# Mutations in a minibinder against a Streptomyces S1 motif domain

The binder covered a surface of loops, strands and short helices on an S1 motif domain-containing protein from Streptomyces sp. NL15-2K, where nonpolar side chains lay among charged ones. All structures and effects on binding described here were computed, and none has been tested by experiment.

Target sequence: MTIRDHQELDVTVVAVARVGVMVEAAGGTGFIDQLKHPSWWDENIAPPRVGDQLHVVVLDASREPPRFSALRRDIDIARRLRDAGP

Starting binder, 63 residues: SELRAMRRLFRAFLEERRPGEGFKEFYRRQRREHGPLALSFTEAELDALDEMFNDAAEEILNQ

Predicted complex (target, then binder):
């Protein structure tokens, strides 16, 4: 899987741990820490479960596994960074 | 719930940490001062939380 920082993608939760979730996209895996899922910040949102589909943004493509965020804030920042160009 | 307890722990870290104190240091200090805490973690979990909570605290400070 070839991904870049600030890229958006759709992923599926494949494992749930106390500190976050492992997710899978075409050709690879990634990790969303629990603070990067909206349920940390909004008690009305259920914590992620295996099989959940999430829209996310790449925070750090260089990590193993790559780090993603499902937070609206992070997605909006990435869109602005991509739109500002070089 | 565990999520609620984790949020309370993060909030306490933000409010009560000493200058330059990361989450792992904060957690160990709390255990020294107050004894066993409601939440316990493996070393691997503490290392992950240290990274996560320190990063989040810095983001909040820089906003």
């Amino acid at each position: 899987m070839t991904i870049r920082d600030h890229q958006e993608l759709d992923v599926t939760v494949v494992a749930v741990a106390r500190v976050g979730v492992m997710v899978e996209a075409a050709g690879g895996t990634g990790f969303i820490d629990q603070l990067k899922h909206p349920s940390w910040w909004d008690e009305n949102i259920a914590p992620p479960r295996v099989g959940d589909q999430l829209h996310v943004v790449v925070l750090d493509a260089s990590r193993e596994p790559p780090r993603f965020s499902a937070l609206r804030r992070d997605i909006d920042i990435a869109r602005r960074l991509r739109d500002a160009g070089p | 719930s565990e999520l609620r307890a984790m949020r309370r722990l993060f909030r306490a870290f933000l409010e009560e940490r000493r200058p330059g104190e990361g989450f792992k240091e904060f957690y160990r200090r709390q255990r020294r001062e107050h004894g066993p805490l409601a939440l316990s973690f493996t070393e691997a979990e503490l290392d992950a939380l240290d990274e996560m909570f320190n990063d989040a605290a810095e983001e909040i400070l820089n906003q």

The binder's first helix lay against target Trp40, its third helix ran across target Val19 and Leu35, and both helices and an intervening loop met target Arg18. Each mutant was built from and compared with the working design, the best obtained up to that point.

## Glu2 to Thr, Leu3 to Met and Phe41 to Glu

Binder Glu2 formed a salt bridge with target Arg18, Phe41 rested against the same arginine, and Leu3 touched target Trp40. Replacing all three made the modelled interface deteriorate sharply, and the binder could not be placed reliably. Disturbing both partners of Arg18 may have been costly, but the mutations were not separated.

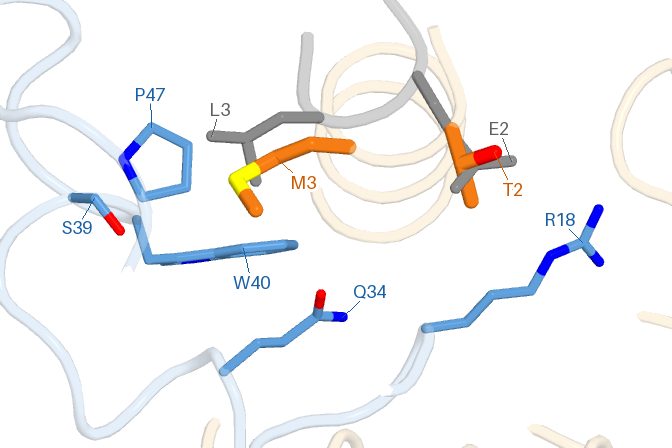
Binder Leu3 to Met and Glu2 to Thr near target Arg18 and Trp40, with old side chains gray, new ones orange and target residues blue. The close-ups each come from a single predicted structure, whose polar contacts are dashed; only those that persist from model to model count as bonds in the text.

## Leu49 to Val

Leu49, in the binder's third helix, packed against target Val19. With valine there, the modelled interaction got weaker. The shorter side chain only grazed Val19, suggesting that reach mattered, and a new contact between binder Met52 and target Leu35 did not compensate.

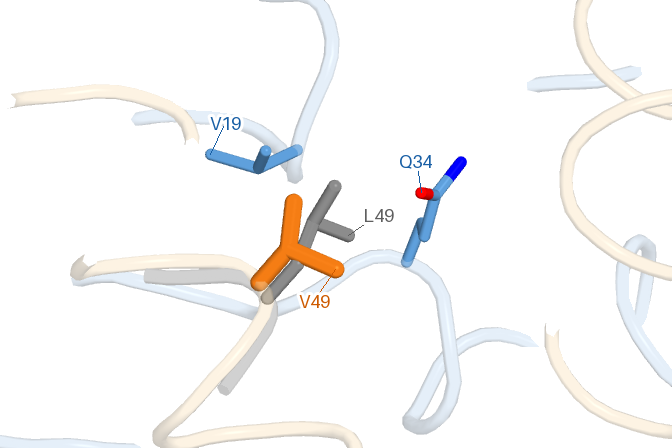
Binder Leu49 to Val, with target Val19 and Gln34.

## Gln63 to Tyr

The binder's terminal Gln63 made only marginal contact with target Arg73. The modelled interface deteriorated on mutation to tyrosine. The ring brushed target Ile77 instead, and such faint contacts did not explain the decline.

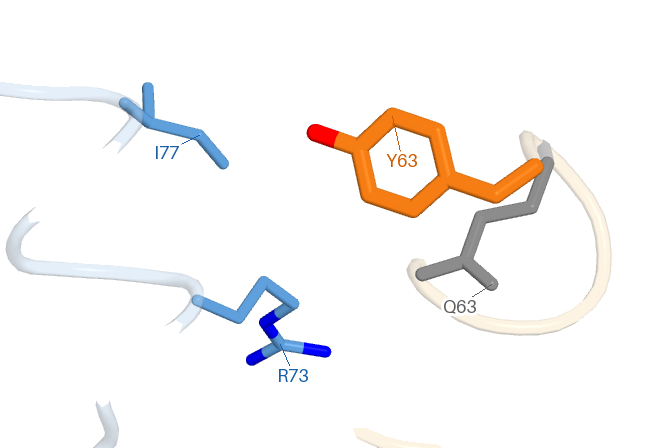
Binder Gln63 to Tyr, with target Arg73 and Ile77.

## Phe10 to Leu

Phe10, in the binder's first helix, lay against target Leu35 and Trp40. Leucine gave a weaker modelled interaction. It retained Trp40 but lost Leu35, although binder Glu51 gained a salt bridge with target Arg67. The larger aromatic ring was probably better able to span both nonpolar residues.

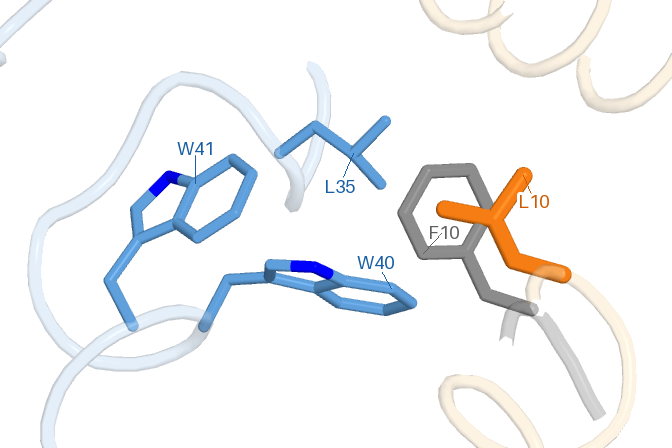
Binder Phe10 to Leu, with target Leu35, Trp40 and Trp41.

## Arg7 to Met

Binder Arg7 lay along target Trp40 and hydrogen-bonded to the backbone of target Ser39 and Trp40. Methionine weakened the modelled interaction greatly, leaving no dependable binding position. It offers a long nonpolar chain but cannot donate side-chain hydrogen bonds, a likely reason for the loss.

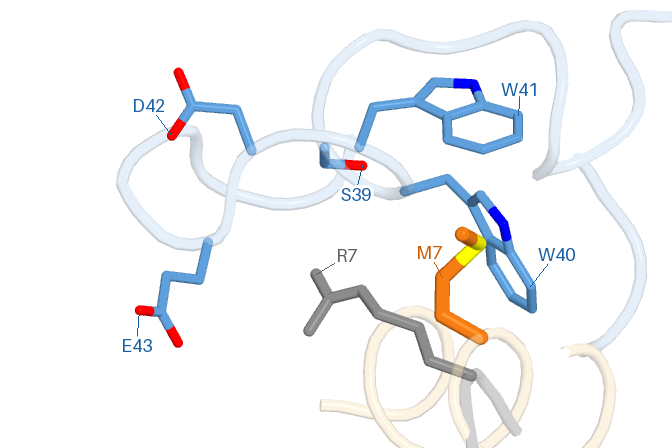
Binder Arg7 to Met, overlaid on the working design's pose beside target Ser39, Trp40 and Glu43.

## Leu3 to Phe, Ser40 to Gly and Ala48 to Ile

Binder Leu3 touched target Trp40, Ala48 touched target Val19, and the backbone of loop residue Ser40 hydrogen-bonded to target Arg18. The mutant's modelled interface deteriorated severely, and its placement was uncertain. Glycine may have loosened the loop, or either larger side chain may have fitted poorly.

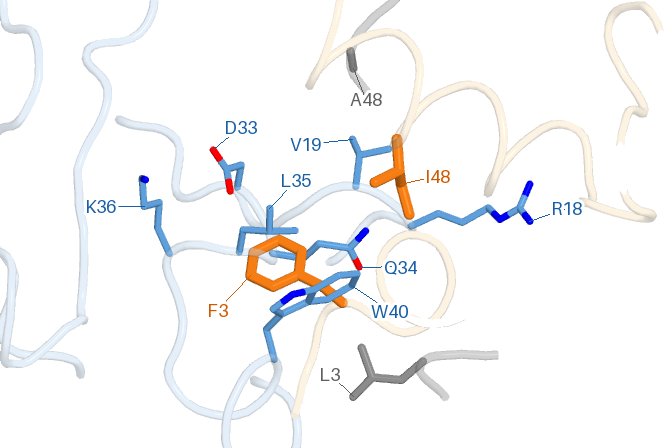
Binder Leu3 to Phe and Ala48 to Ile, overlaid on the working design's pose near target Val19 and Trp40.

## Glu2 to Trp

Tryptophan replaced binder Glu2, the first helix's salt-bridge partner for target Arg18. The modelled interaction became much weaker, with no trustworthy arrangement of the complex. Since this mutation stood alone, it pointed to a need for the negative charge, though the added bulk could also have interfered.

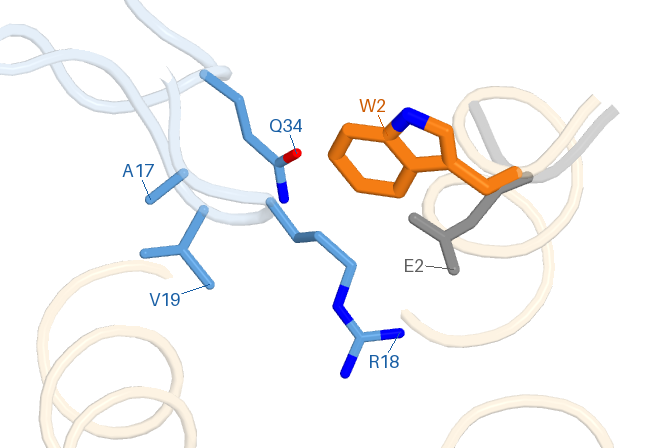
Binder Glu2 to Trp, with target Arg18, Val19 and Gln34.

## Pro36 to Glu

Pro36 sat in a binder loop and had no persistent contact with the target. Glutamate improved the modelled interface and entered the working design. It made no steady contact either, so any benefit was presumably indirect, perhaps through loop shape or overall charge.

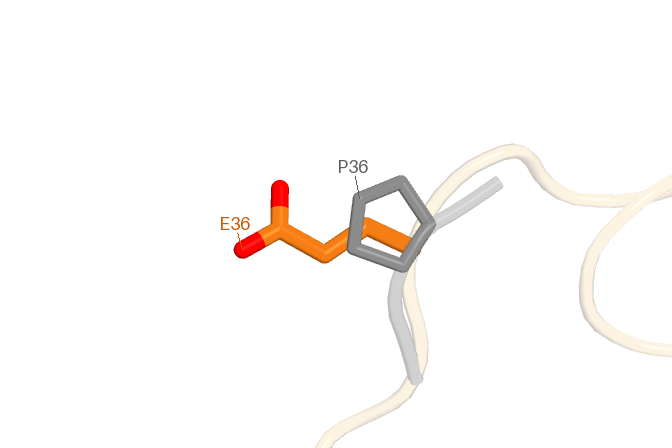
Binder Pro36 to Glu, with no target residue near enough to show.

## Arg7 to Phe, Phe10 to Arg and Phe53 to Asn

Binder Arg7 gripped the target backbone at Ser39 and Trp40. Phe10 and Phe53 both met target Leu35 and Trp40, and Phe10 now also reached Trp41. A large deterioration of the modelled interface followed the three mutations, and no reliable complex emerged. Removing the hydrogen-bond donor while putting polar groups against a nonpolar patch probably combined several penalties.

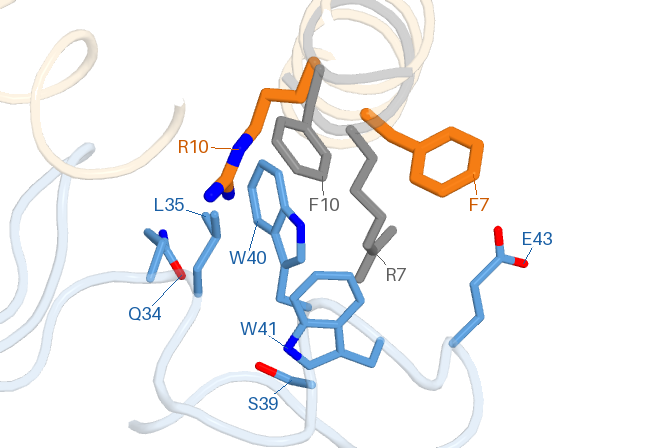
Binder Phe10 to Arg and Arg7 to Phe, overlaid on the working design's pose near target Leu35, Trp40 and Trp41.

## Leu49 to Gln, Phe53 to His and Glu59 to Ile

Along the binder's third helix, Leu49 covered target Val19, Phe53 met target Leu35 and Trp40, and Glu59 paired with target Lys36 and Arg73. The modelled interaction was far weaker in this mutant, whose position remained unresolved. Nonpolar contacts had been made polar and a complementary charge removed, and any of these could have contributed.

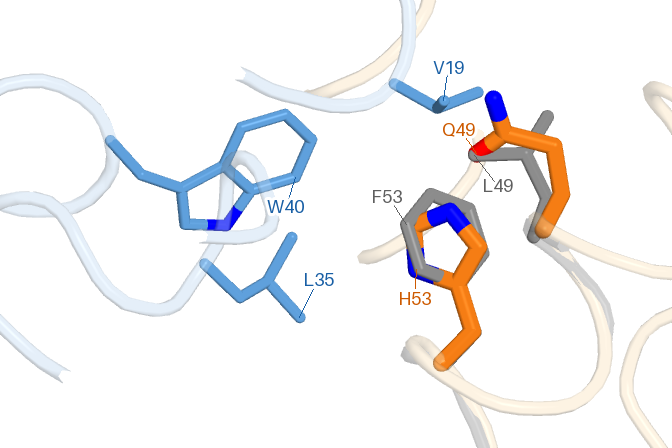
Binder Phe53 to His and Leu49 to Gln, overlaid on the working design's pose near target Val19, Leu35 and Trp40.

## Met6 to Gln

Met6, in the binder's first helix, rested on target Trp40. Glutamine left the modelled interface about level and was not carried forward. It kept the Trp40 contact and hydrogen-bonded to target Gln34 and the Arg18 backbone. These gains may have been offset elsewhere, as binder Phe10 lost target Leu35 and binder Glu59 lost target Lys36.

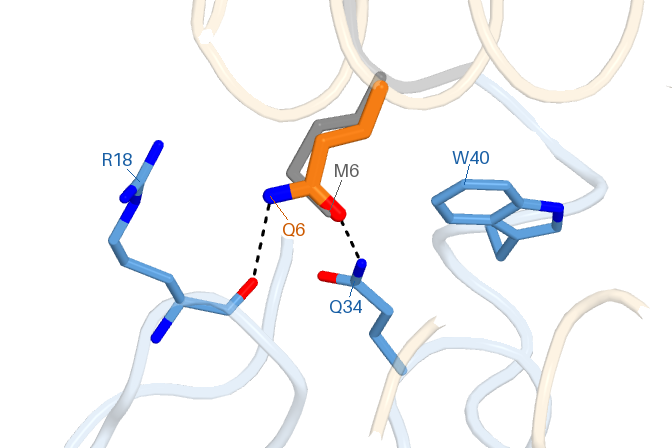
Binder Met6 to Gln, with target Arg18, Gln34 and Trp40.

## Glu2 to Arg, Leu3 to Glu and Glu45 to Asp

Binder Glu2 and Glu45 both formed salt bridges with target Arg18, while Leu3 lay on target Trp40. Together the mutations weakened the modelled interaction drastically, and the binder had no well-defined position. Charge reversal beside Arg18 was a plausible cause, as were the shorter reach of aspartate and an acid beside the tryptophan.

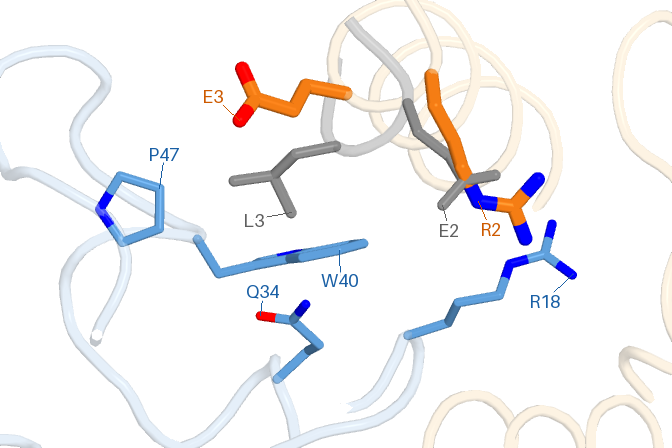
Binder Leu3 to Glu and Glu2 to Arg, overlaid on the working design's pose near target Arg18 and Trp40.

## Leu3 to Phe, Glu51 to Lys and Glu59 to Arg

Binder Leu3 contacted target Trp40, Glu51 paired with target Arg63, and Glu59 paired with target Lys36 and Arg73. Here the modelled interface deteriorated markedly, and no convincing placement was found. Positive side chains facing basic target residues would be expected to repel, although the phenylalanine could have shared the blame.

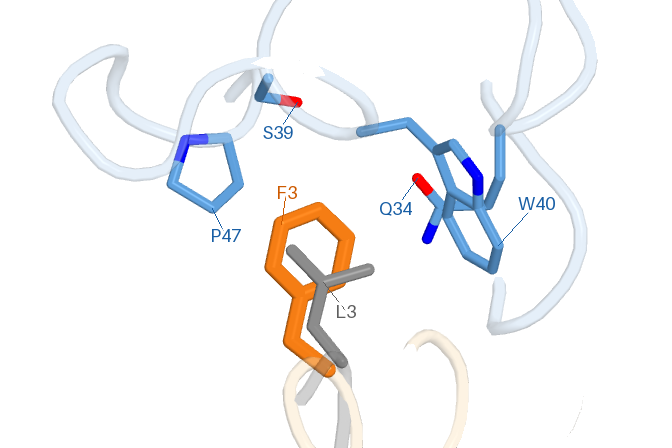
Binder Leu3 to Phe, overlaid on the working design's pose near target Trp40 and Pro47.

## Ala5 to Glu

Ala5, in the binder's first helix, had no lasting contact with the target. With glutamate the modelled interaction got stronger, and the mutation was kept. Glu5 also stayed clear of the target, and binder Glu59 lost its salt bridge with target Lys36, so the contacts did not account for the gain. A more stable helix or more favorable overall charge was possible.

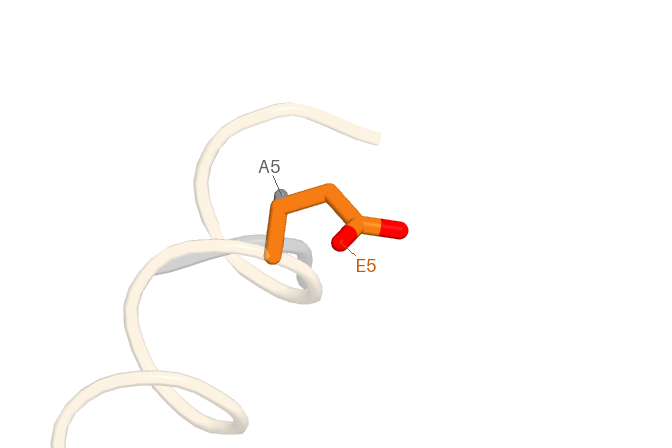
Binder Ala5 to Glu, with no target residue within drawing distance.

## Leu3 to Phe, Arg7 to His and Glu59 to Phe

Binder Leu3 and Arg7 both lay on target Trp40. Arg7 also held the target backbone and by now paired with target Glu43, while Glu59 paired with target Arg73. This mutant's modelled interaction was much weaker. Phe3 still met Trp40, and His7 kept its packing and backbone bond there, but lost target Ser39 and Glu43. Phe59 merely rested against Arg73. Elsewhere, binder Asp55 gained a salt bridge with target Lys36, and binder Glu45 left target Val19. The added rings apparently could not replace the lost polar contacts.

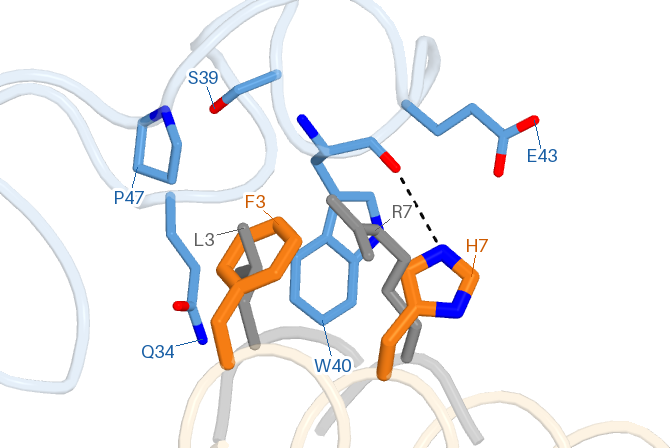
Binder Arg7 to His and Leu3 to Phe, with target Ser39, Trp40 and Glu43.

## Ala38 to Pro

Ala38 occupied a binder loop without steadily touching the target. The modelled interface was essentially unchanged by proline, and alanine was retained. Proline made no steady contact either, and the loop seemed to tolerate its rigidity.

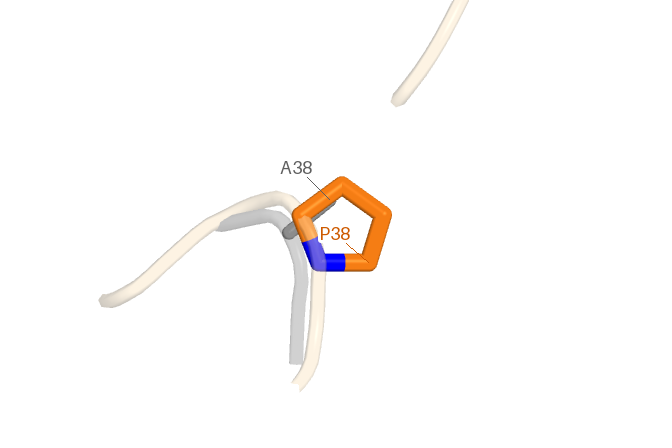
Binder Ala38 to Pro, with no target residue close enough to appear.

## Leu61 to Glu

Leu61, near the end of the binder's third helix, made no regular contact with the target. Introducing glutamate weakened the modelled interaction. It too lacked a steady partner, leaving the result unexplained by contacts. Extra negative charge was evidently not favorable everywhere.

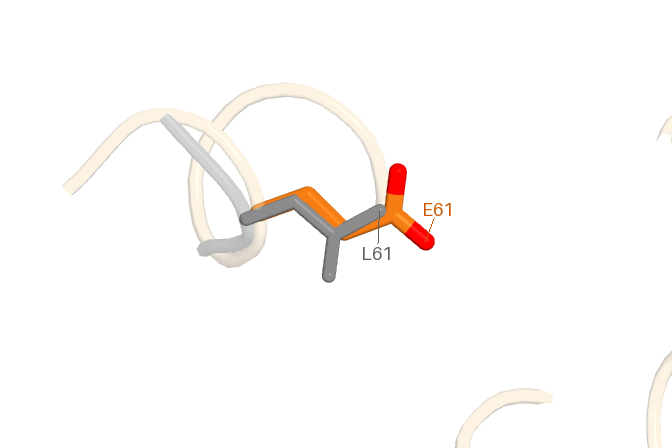
Binder Leu61 to Glu, with no target residue nearby to draw.

## Leu49 to Val, Ala56 to Glu and Glu59 to Lys

Binder Leu49 packed against target Val19, Ala56 only skimmed target Leu35, and Glu59 paired with target Arg73. The modelled interface deteriorated with these mutations. Glu56 reached target Leu35 and Trp41 and formed a salt bridge with Arg73, but Val49 scarcely met Val19, and Lys59 sat near the like charges of target Lys36 and Arg73. Smaller packing contacts shifted elsewhere, including the loss of target Trp41 by binder Phe10. Val49 had already been unfavorable alone and, with the repulsion, may have masked any benefit from Glu56.

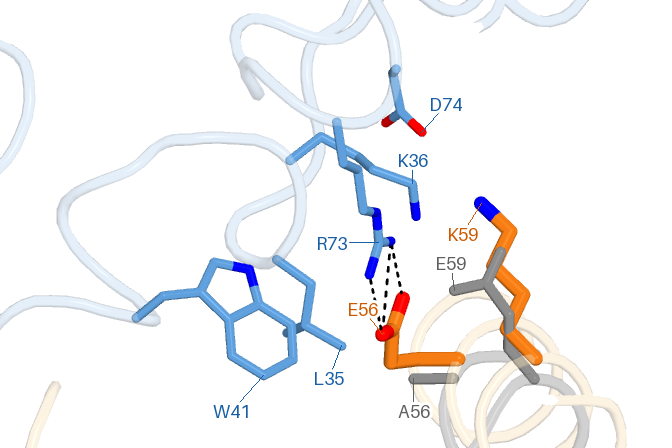
Binder Ala56 to Glu and Glu59 to Lys, with target Leu35, Lys36, Trp41 and Arg73.

## Leu39 to Ile, Ala48 to Met and Ala56 to Tyr

Binder loop residue Leu39 grazed target Arg18, while Ala48 touched target Val19 and Ala56 lightly met target Leu35. The modelled interface improved, and all three mutations were adopted. Ile39 remained marginal, but Met48 extended across Val19 to target Phe31, and Tyr56 lay against Leu35 and target Trp41. Binder Leu3, Met6 and Glu51 gained contacts with target Pro47, Arg18 and Arg67, respectively. Broader nonpolar coverage was the likely benefit, although no mutation was tested alone. Unlike the branched isoleucine tried earlier at position 48, flexible methionine may have adapted to the surface.

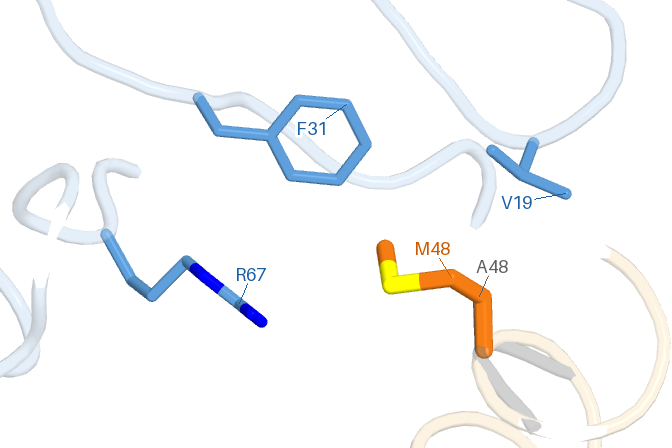
Binder Ala48 to Met, with target Val19, Phe31 and Arg67.

## The final design and what the target favored

The best design carried Ala5 to Glu, Pro36 to Glu, Leu39 to Ile, Ala48 to Met and Ala56 to Tyr. Its interface was predicted with confidence, and its modelled interaction was far stronger than that of the starting binder.

Final binder: SELREMRRLFRAFLEERRPGEGFKEFYRRQRREHGELAISFTEAELDMLDEMFNDYAEEILNQ

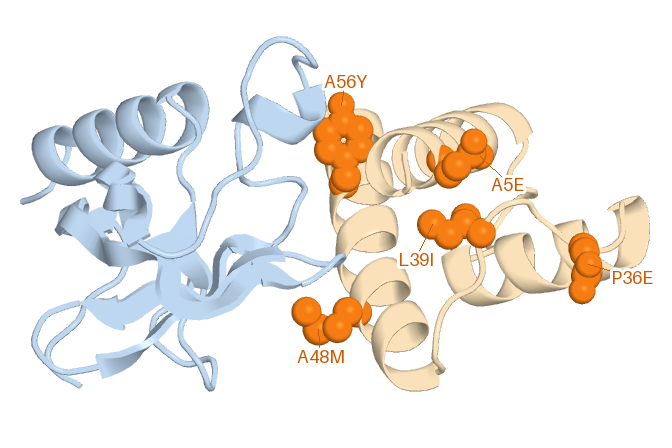
The final complex, with the target pale blue, the binder pale orange and side chains that differ from the start as orange spheres.

The predictions favored broad nonpolar coverage of target Leu35, Trp40 and Trp41, supplied by aromatic binder residues at positions 10, 53 and 56, with Leu3 and Met6 alongside. Position 6 also tolerated glutamine. Target Val19 and Phe31 suited long nonpolar side chains, Leu49 for the former and Met48 for both. Binder position 7 favored arginine, which could lie along target Trp40, bond to the backbone and pair with target Glu43.

Around this core, the models favored acids facing the target's arginines: binder Glu2 and Glu45 at Arg18, Glu51 at Arg63 and Arg67, and Glu59 at Arg73. Binder Ser40 and Phe41 also held target Arg18. Single mutations supported Glu2, Arg7, Phe10 and Leu49 most directly, while the other interface preferences rested largely on contacts and combined mutations. Away from the interface, glutamate was favored at binder positions 5 and 36 but not 61. The predictions argued against shortening Phe10 or Leu49, replacing Glu2 or Arg7, making the central aromatic residues polar, or pointing positive charges at the target's basic residues.